The target is a DUF1795 domain-containing protein from Alphaproteobacteria.

Target sequence: MADDAVYDVNEGTLPLDVPGTWEDQTIHVLRLPGDGRATASLVITREILPVGMEVGGYMQSEIVRLQATLPGFELHGRVPVAWVDVTGEALLTRWQSSEGQMDQILTCRRTHGRRLLIFTATHPTPFPTPAYDALMAAIAGFVPRERLAPEATAR

Starting minibinder sequence: FKGDPAFWALYSVALMRVHRLAESLGLRPLEVEEEEGEDEIVRVYLFRSRRSGEYYRVEVTIRRDGDEVHLSIDVERRKSPR

The predicted pose of the binder on its target:
């Protein structure tokens, strides 16, 4: 219980002294630098998997909604993601923005309990192979923390 | 012409998040309006709760300012659609 009362940010750890479960709504936006052009982005979001739902079912429902919402949405492929502890699936999608066609890599996985991390990598069509490979490797390299403990501050 | 991938990533992510919010709260969609300016998209949803019958207005703003991209999602609960 006490070791769950902290929140880690990149710069350090924030102690939380208010009772209850805090909900982390952080969105991470990372840019992959290029040779003078905007290349790709990686957006990481958090959600809660509904009780009794598998990650695959969650992703299928997201495909249906993306197809209904994003102009010109197409699912171009499904590829495995080999995390250290589980194998998942990434969706290779494409849709038409008002500023041009966009390619995306969409995937998610459980971390702890019913918590999901959702990874969305985006580049204007076509997704260049070096950026695709770098982003797939970064996503597949994710390792969830085992427990929420302040052990990292000693190293 | 090359679109900003971070801007459009946040656009797509925001739409997915509003959908998930609506599903978790039992909201039925009534209206969706979107206005796109040069550096900004504003998308406004009107929902009605299946549980309470109350209305929810969800306003999504994605804006760019130089190298920065901003996302805001503003949720307002109402007893009437206006």
């Amino acid at each position: 219980m006490a070791d769950d009362a902290v929140y880690d940010v990149n710069e350090g750890t924030l102690p939380l002294d208010v009772p209850g479960t805090w909900e982390d709504q952080t969105i991470h936006v990372l840019r992959l630098p290029g040779d003078g052009r905007a290349t790709a982005s990686l957006v990481i979001t958090r959600e809660i998997l509904p009780v009794g739902m598998e990650v695959g079912g969650y992703m299928q429902s997201e495909i249906v909604r993306l197809q209904a919402t994003l102009p010109g949405f197409e699912l171009h492929g499904r590829v495995p993601v080999a995390w250290v502890d589980v194998t998942g699936e990434a969706l290779l999608t494409r849709w038409q923005s008002s500023e041009g066609q966009m390619d995306q890599i969409l995937t998610c996985r459980r971390t702890h309990g019913r918590r999901l991390l959702i990874f969305t990598a985006t580049h204007p069509t076509p997704f260049p192979t070096p950026a695709y490979d770098a982003l797939m490797a970064a996503i597949a390299g994710f390792v969830p923390r085992e427990r929420l403990a302040p052990e990292a501050t000693a190293r | 012409f090359k679109g900003d991938p971070a801007f459009w990533a946040l656009y797509s992510v925001a739409l997915m998040r509003v959908h998930r919010l609506a599903e978790s709260l039992g909201l039925r969609p009534l209206e969706v309006e979107e206005e796109e300016g040069e550096d900004e998209i504003v998308r406004v949803y009107l929902f009605r709760s299946r549980r309470s019958g109350e209305y929810y207005r969800v306003e999504v703003t994605i804006r760019r300012d130089g190298d920065e991209v901003h996302l805001s999602i503003d949720v307002e609960r109402r007893k009437s659609p206006r």

All structures and binding outcomes described here are computed, and none has been tested experimentally.

## Step 1: R20I

R20, in the binder's first helix, contacts target E47, hydrogen-bonds to Y58 and forms a salt bridge with E62. The predicted effect of R20I on binding is neutral, so the starting design remains the reference, the best design so far. Isoleucine trades those interactions for contact with target R65, while binder K2 and G3 reach target E99 and binder M16 reaches R65. The arginine's polar contacts appear replaceable.

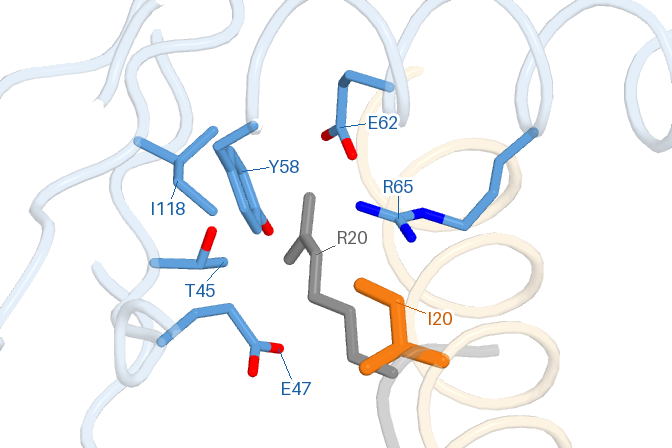
R20I near target E47, Y58, E62 and R65, with the old side chain in gray, the new one in orange and target residues in blue. In every panel, a dashed line is a polar contact in that particular model; the text follows the consensus of the predictions, so the two can differ.

## Step 2: F1D

F1, in the binder's N-terminal loop, rests against target E99 and G100. The F1D variant's modelled affinity is about the same as that of the reference, which is retained. Aspartate only grazes E99, and binder H19 gains contact with target T69. The aromatic ring seems to contribute little.

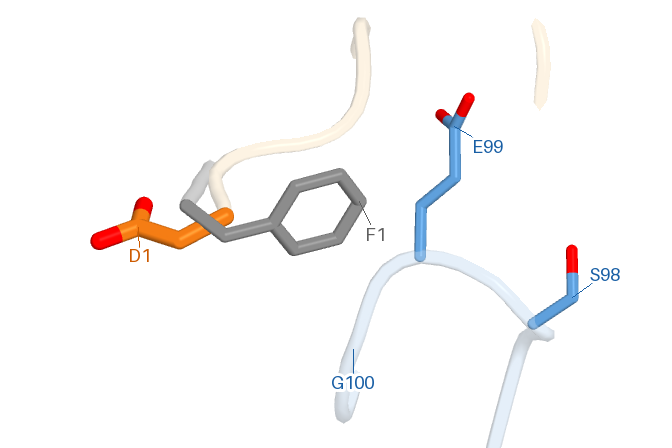
F1D beside target S98, E99 and G100.

## Step 3: F1N

The same phenylalanine, lying against target E99 and G100, now becomes asparagine. Introduced into this binder, F1N is a predicted improvement and is carried forward. Asparagine also just brushes E99, so the contacts do not explain the gain. Possibly a polar side chain suits this terminus, with the benefit offset in aspartate by charge repulsion from E99.

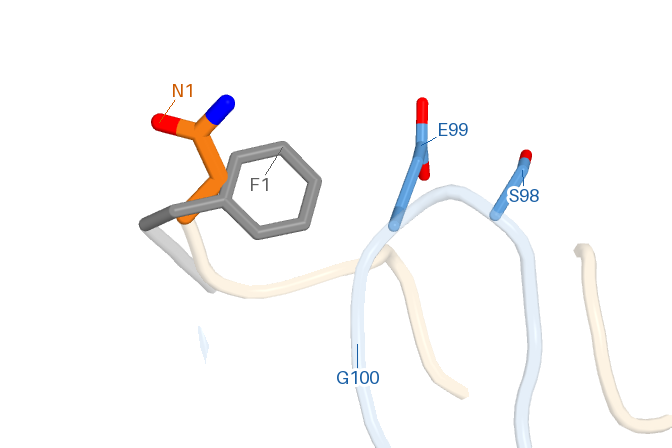
F1N with target S98, E99 and G100.

## Step 4: V13A

V13, in the binder's first helix, meets target strand residues V43 and T120. The computed consequence of V13A for complex formation is a loss. Alanine makes only marginal contact with target V43 and T45, suggesting that valine's branched side chain is needed to fill the space above the sheet.

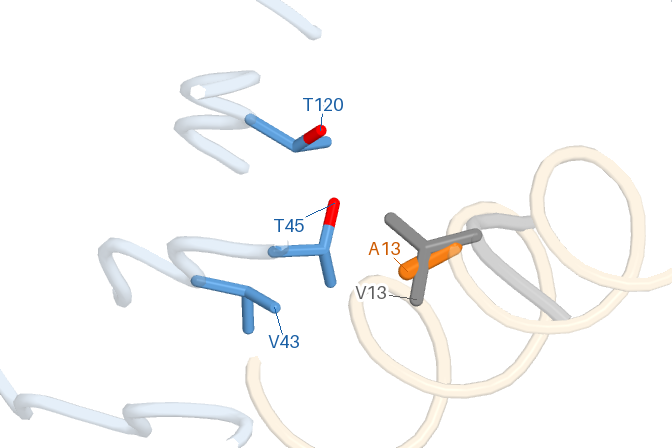
V13A facing target V43, T45 and T120.

## Step 5: Y11I

Binder Y11 lies against target L70 and W95. When Y11I is tried, predicted binding drops sharply. The binder can no longer be placed reliably, so new contacts cannot be described. Isoleucine is hydrophobic but probably lacks the reach and flat surface that let tyrosine cover both residues.

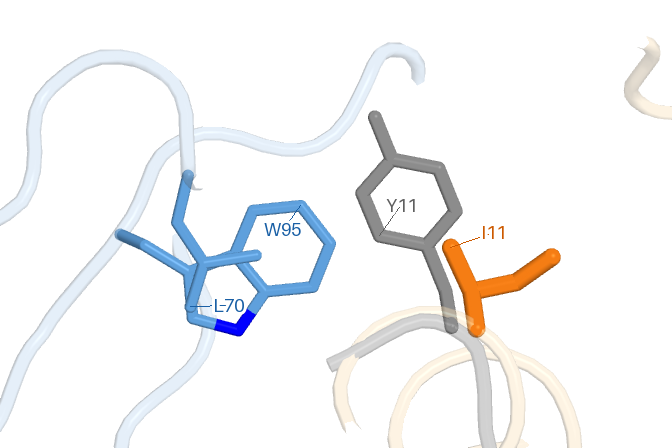
Y11I alongside target L70 and W95.

## Step 6: S12A

Binder S12 touches target L70 and hydrogen-bonds to Q104. With S12A, predicted affinity is diminished relative to the reference. Alanine scarcely reaches target L66 and Q104, and binder V13 loses contact with target T120. Removing the hydroxyl likely leaves Q104 without a polar partner in otherwise hydrophobic surroundings.

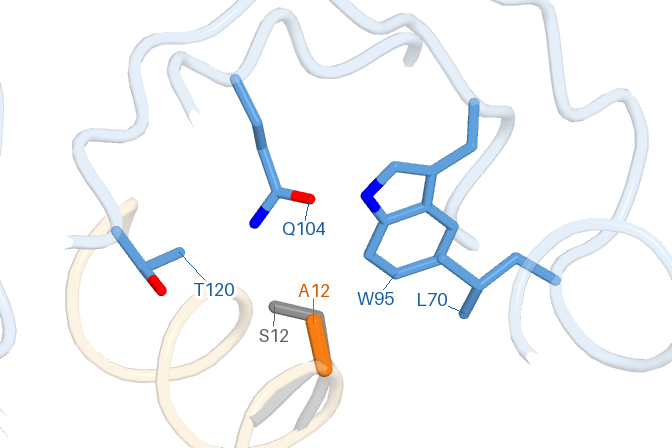
S12A among target L70, W95, Q104 and T120.

## Step 7: W8L

W8, early in the binder's first helix, nestles against target W95, S97, E99 and M102 and hydrogen-bonds to E99. The predicted effect of W8L is strongly detrimental. No dependable binding arrangement emerges. Leucine offers neither the broad face of the indole ring nor its hydrogen-bond donor, and both may matter.

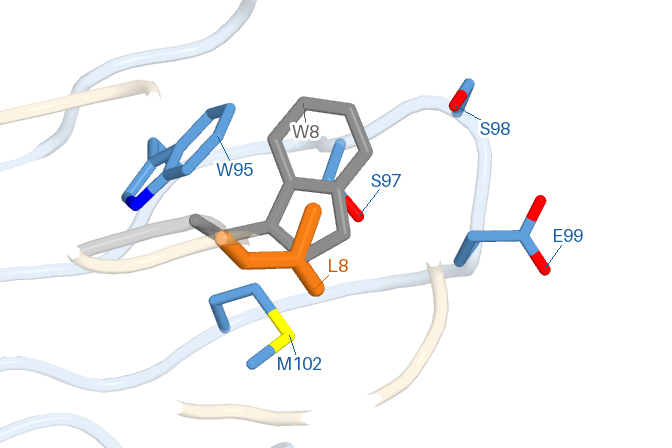
W8L with target W95, S97, E99 and M102.

## Step 8: P5Y

P5, near the start of the same binder helix, contacts target T39, A40, T122 and P124, and its backbone hydrogen-bonds to S41. The P5Y variant's modelled affinity is lower than that of the reference. Tyrosine touches target A38 and P124 without the S41 bond, although binder H19 gains contact with target T69. The larger ring probably cannot sit where the compact proline does.

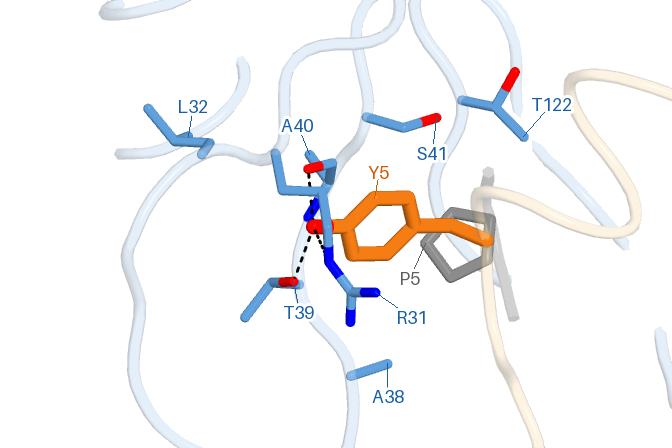
P5Y near target A38, T39, A40, S41 and T122.

## Step 9: R20Y

In the current reference, binder R20 lies along target E47 and Y58. Introducing R20Y is a predicted setback for binding. Tyrosine keeps the same partners, so the contacts offer no explanation. Since isoleucine is tolerated, the rigid, bulky ring is a likelier cause than the lost charge alone.

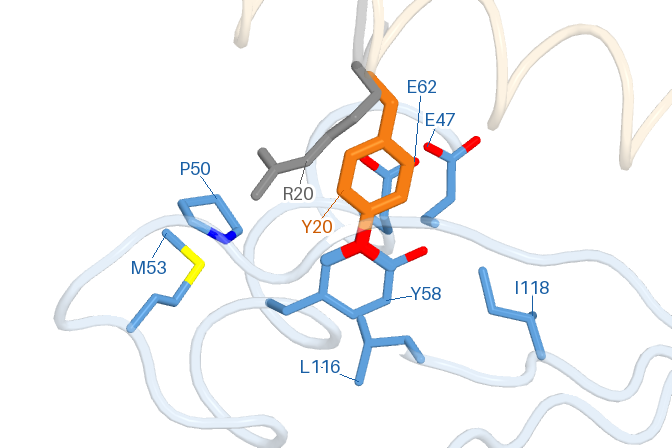
R20Y beside target E47, Y58 and E62.

## Step 10: M16T

M16, in the binder's first helix, reaches target helix residues E62 and L66. M16T makes no appreciable difference to computed complex formation and is not adopted. The shorter threonine only skims both residues, which suggests that close packing here adds little.

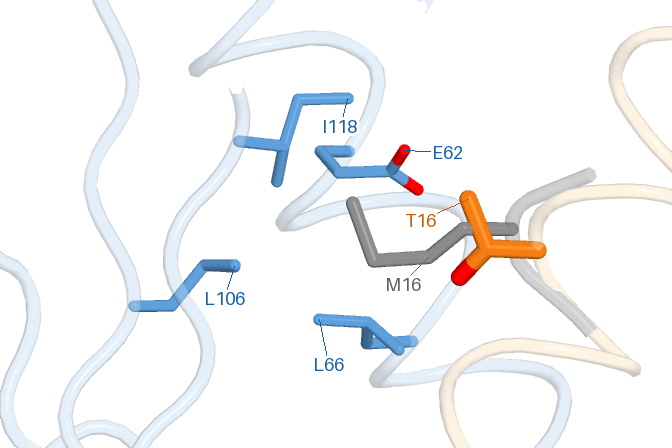
M16T with target E62, L66, L106 and I118.

## Step 11: P5F

Binder P5, seated against target T39, A40, T122 and P124 with its backbone bonded to S41, now becomes phenylalanine. With P5F, binding falls steeply in the model. The ring contacts target T39, A40, H123 and P124, but the T122 contact and S41 bond disappear, as with tyrosine. Both aromatics may push the backbone away from the target, though the contacts do not show why phenylalanine costs more.

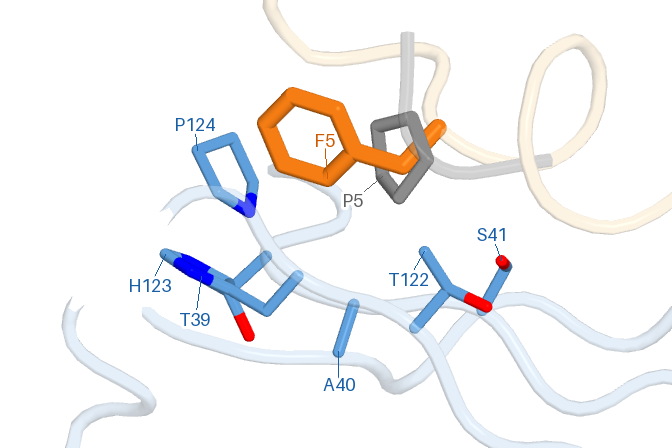
P5F among target T39, A40, S41, T122, H123 and P124.

## Step 12: L10G

Binder L10 leans on target strand residue V29. Under L10G, predicted affinity is greatly diminished. Glycine makes no persistent target contact, and new interactions between binder H19 and target T69, including a hydrogen bond, do not compensate. The mutation removes hydrophobic packing and may also loosen the helix.

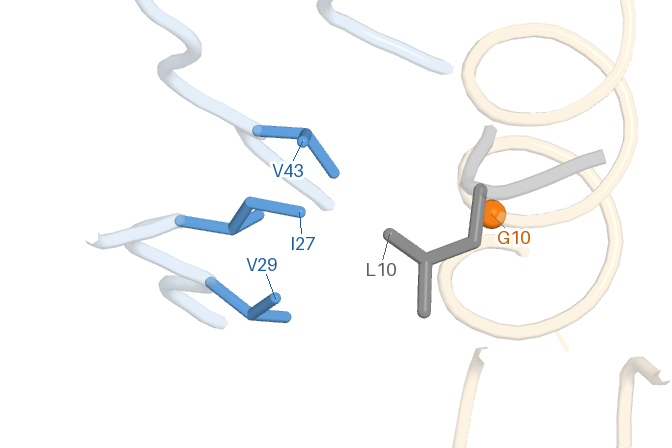
L10G opposite target I27, V29 and V43.

## Step 13: W8R

Binder W8, which contacts target W95, S97, E99 and M102, is next replaced by arginine. The computed effect of W8R on binding is severely detrimental. The binder's position becomes uncertain. Although arginine could in principle pair with E99, a flexible, charged side chain seems a poor substitute for the indole against W95 and M102.

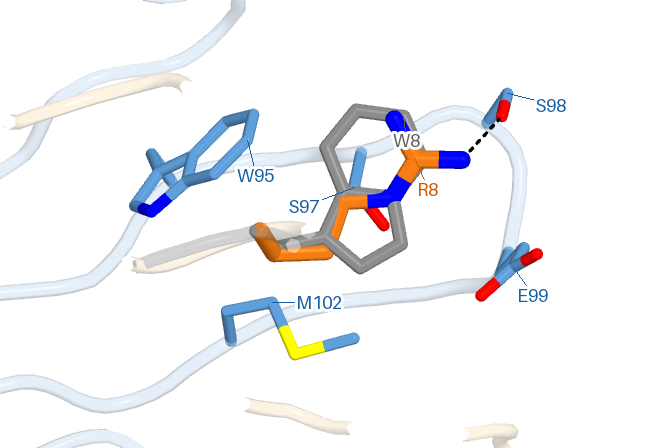
W8R near target W95, S97, E99 and M102.

## Step 14: R17A

R17, in the binder's first helix, forms a salt bridge with target E47. The R17A variant's predicted affinity roughly matches that of the reference, which stays in place. Alanine has no lasting target contact, and binder V13 slips away from target T120. The salt bridge appears dispensable, perhaps because water competes for both charges.

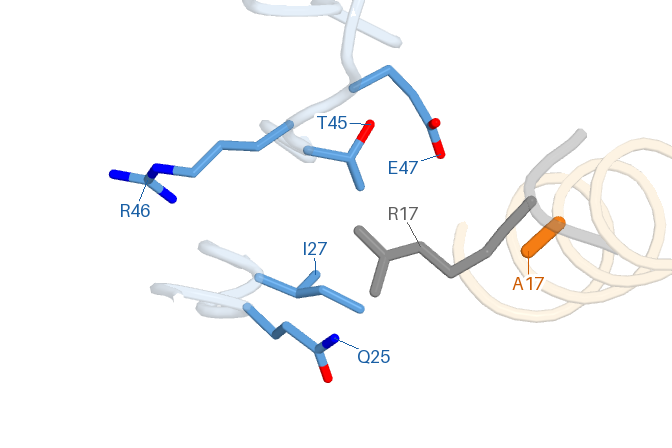
R17A with target Q25, I27, R46 and E47.

## Step 15: W8T

Threonine now replaces binder W8 in its site among target W95, S97, E99 and M102. Introduced here, W8T is a major setback for modelled binding. Threonine still touches W95 and M102 but loses S97 and E99; binder P5 gains target H123, and binder M16 loses target E62. Together with leucine and arginine, this suggests that the site depends on tryptophan's combination of size, aromaticity and hydrogen bonding.

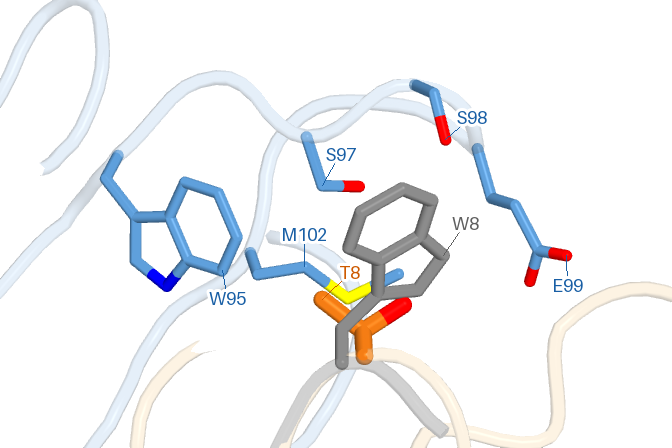
W8T facing target W95, S97, E99 and M102.

## Step 16: A9Y

A9, in the binder's first helix, sits against target V43. The predicted consequence of A9Y for complex formation is a large loss. The model finds no trustworthy placement for the binder. The helix probably runs too close to the target's sheet here to admit an aromatic ring.

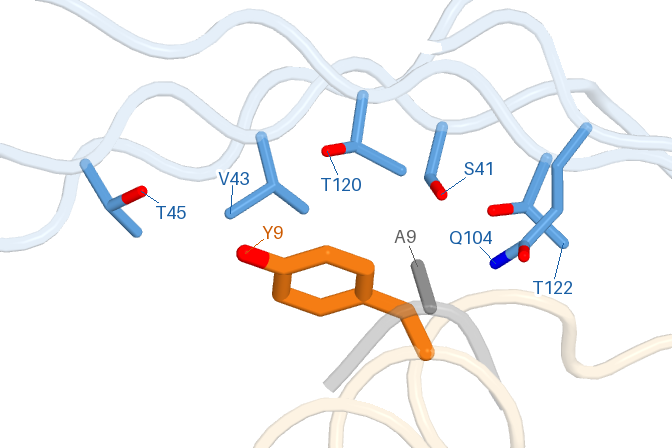
A9Y above target S41, V43, Q104 and T122.

## Step 17: A9G

The same alanine, in contact with target V43, now becomes glycine. When A9G is tried, predicted binding rises, and the variant becomes the reference. Glycine lightly touches target S41, V43, Q104 and T122, while binder A6 gains target R31 and binder R20 and E23 settle against target R65. Removing the methyl group may let the helix seat more closely, consistent with the outcome for tyrosine.

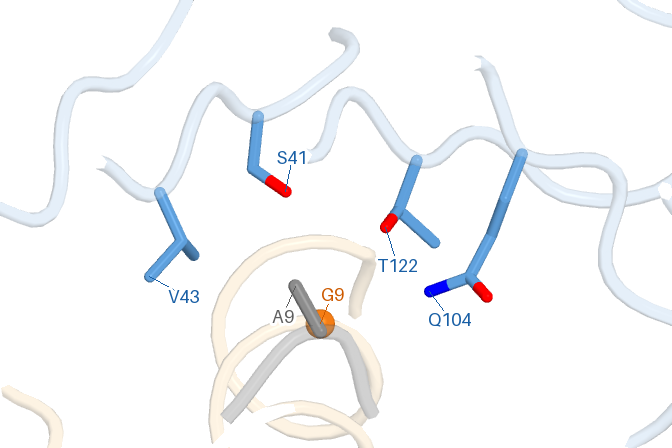
A9G over target S41, V43, Q104 and T122.

## Step 18: S24A

S24, late in the binder's first helix, makes no consistent contact with the target. With S24A, predicted affinity is essentially retained, and the reference is unchanged. Alanine likewise stays clear of the target, so this position appears to lie outside the interface.

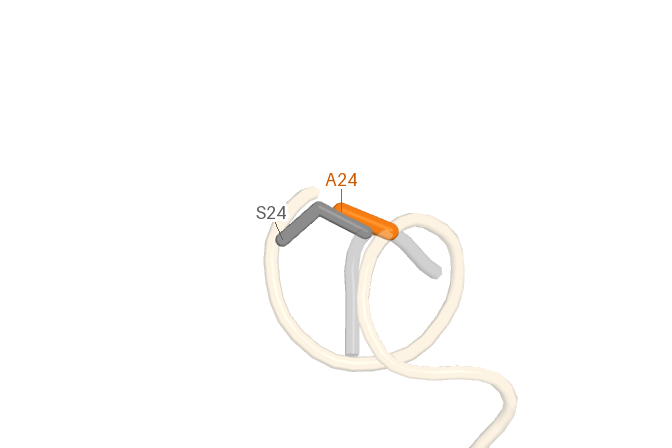
S24A, with no target residue close enough to be drawn.

## Step 19: S12T

In the current reference, binder S12 contacts target L70 and W95 and hydrogen-bonds to Q104. The predicted effect of S12T on binding is favorable, and the mutation is kept. Threonine preserves the hydrogen bond and fits against target L66 and Q104. Binder Y11 and L15 gain target L70, and L15 also gains L66, whereas binder M16, R17 and R20 lose their respective interactions with target R65, I27 and E47. Given the result with alanine, the hydroxyl likely secures Q104 while the added methyl improves packing.

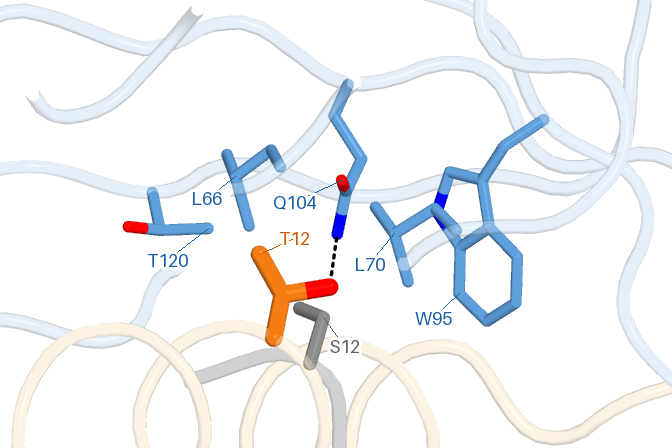
S12T among target L66, L70, W95, Q104 and T120.

## The final design and the target's preferences

The best design combines F1N, A9G and S12T and is predicted to bind far better than the starting design, with a confidently modelled interface.

Final sequence: NKGDPAFWGLYTVALMRVHRLAESLGLRPLEVEEEEGEDEIVRVYLFRSRRSGEYYRVEVTIRRDGDEVHLSIDVERRKSPR

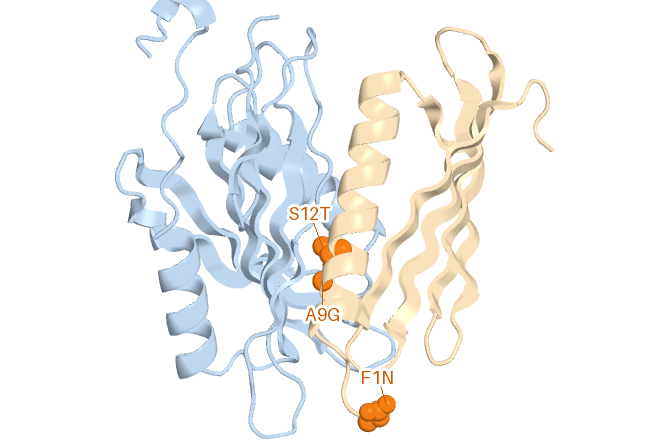
The final complex, with the target in pale blue, the binder in pale orange and side chains that differ from the start as orange spheres.

The predictions favor a binder helix that fits closely between positions 5 and 13. Its hydrophobic anchors are W8 against target W95 and M102, with a hydrogen bond to E99; Y11 against target L70 and W95; L10 against target V29; and V13 against target V43 and T120. They also favor compact proline at position 5, glycine at position 9 where the helix meets the sheet, and threonine at position 12, offering a hydroxyl to target Q104 and a methyl for packing.

Outside this stretch the modelled requirements are looser. Asparagine is preferred at binder position 1, while M16, R17, R20 and S24 each accept a smaller residue individually. The predictions argue against aromatic rings at positions 5, 9 and 20, removing the hydroxyl at position 12, and shrinking or replacing the hydrophobic anchors at positions 8, 10, 11 and 13.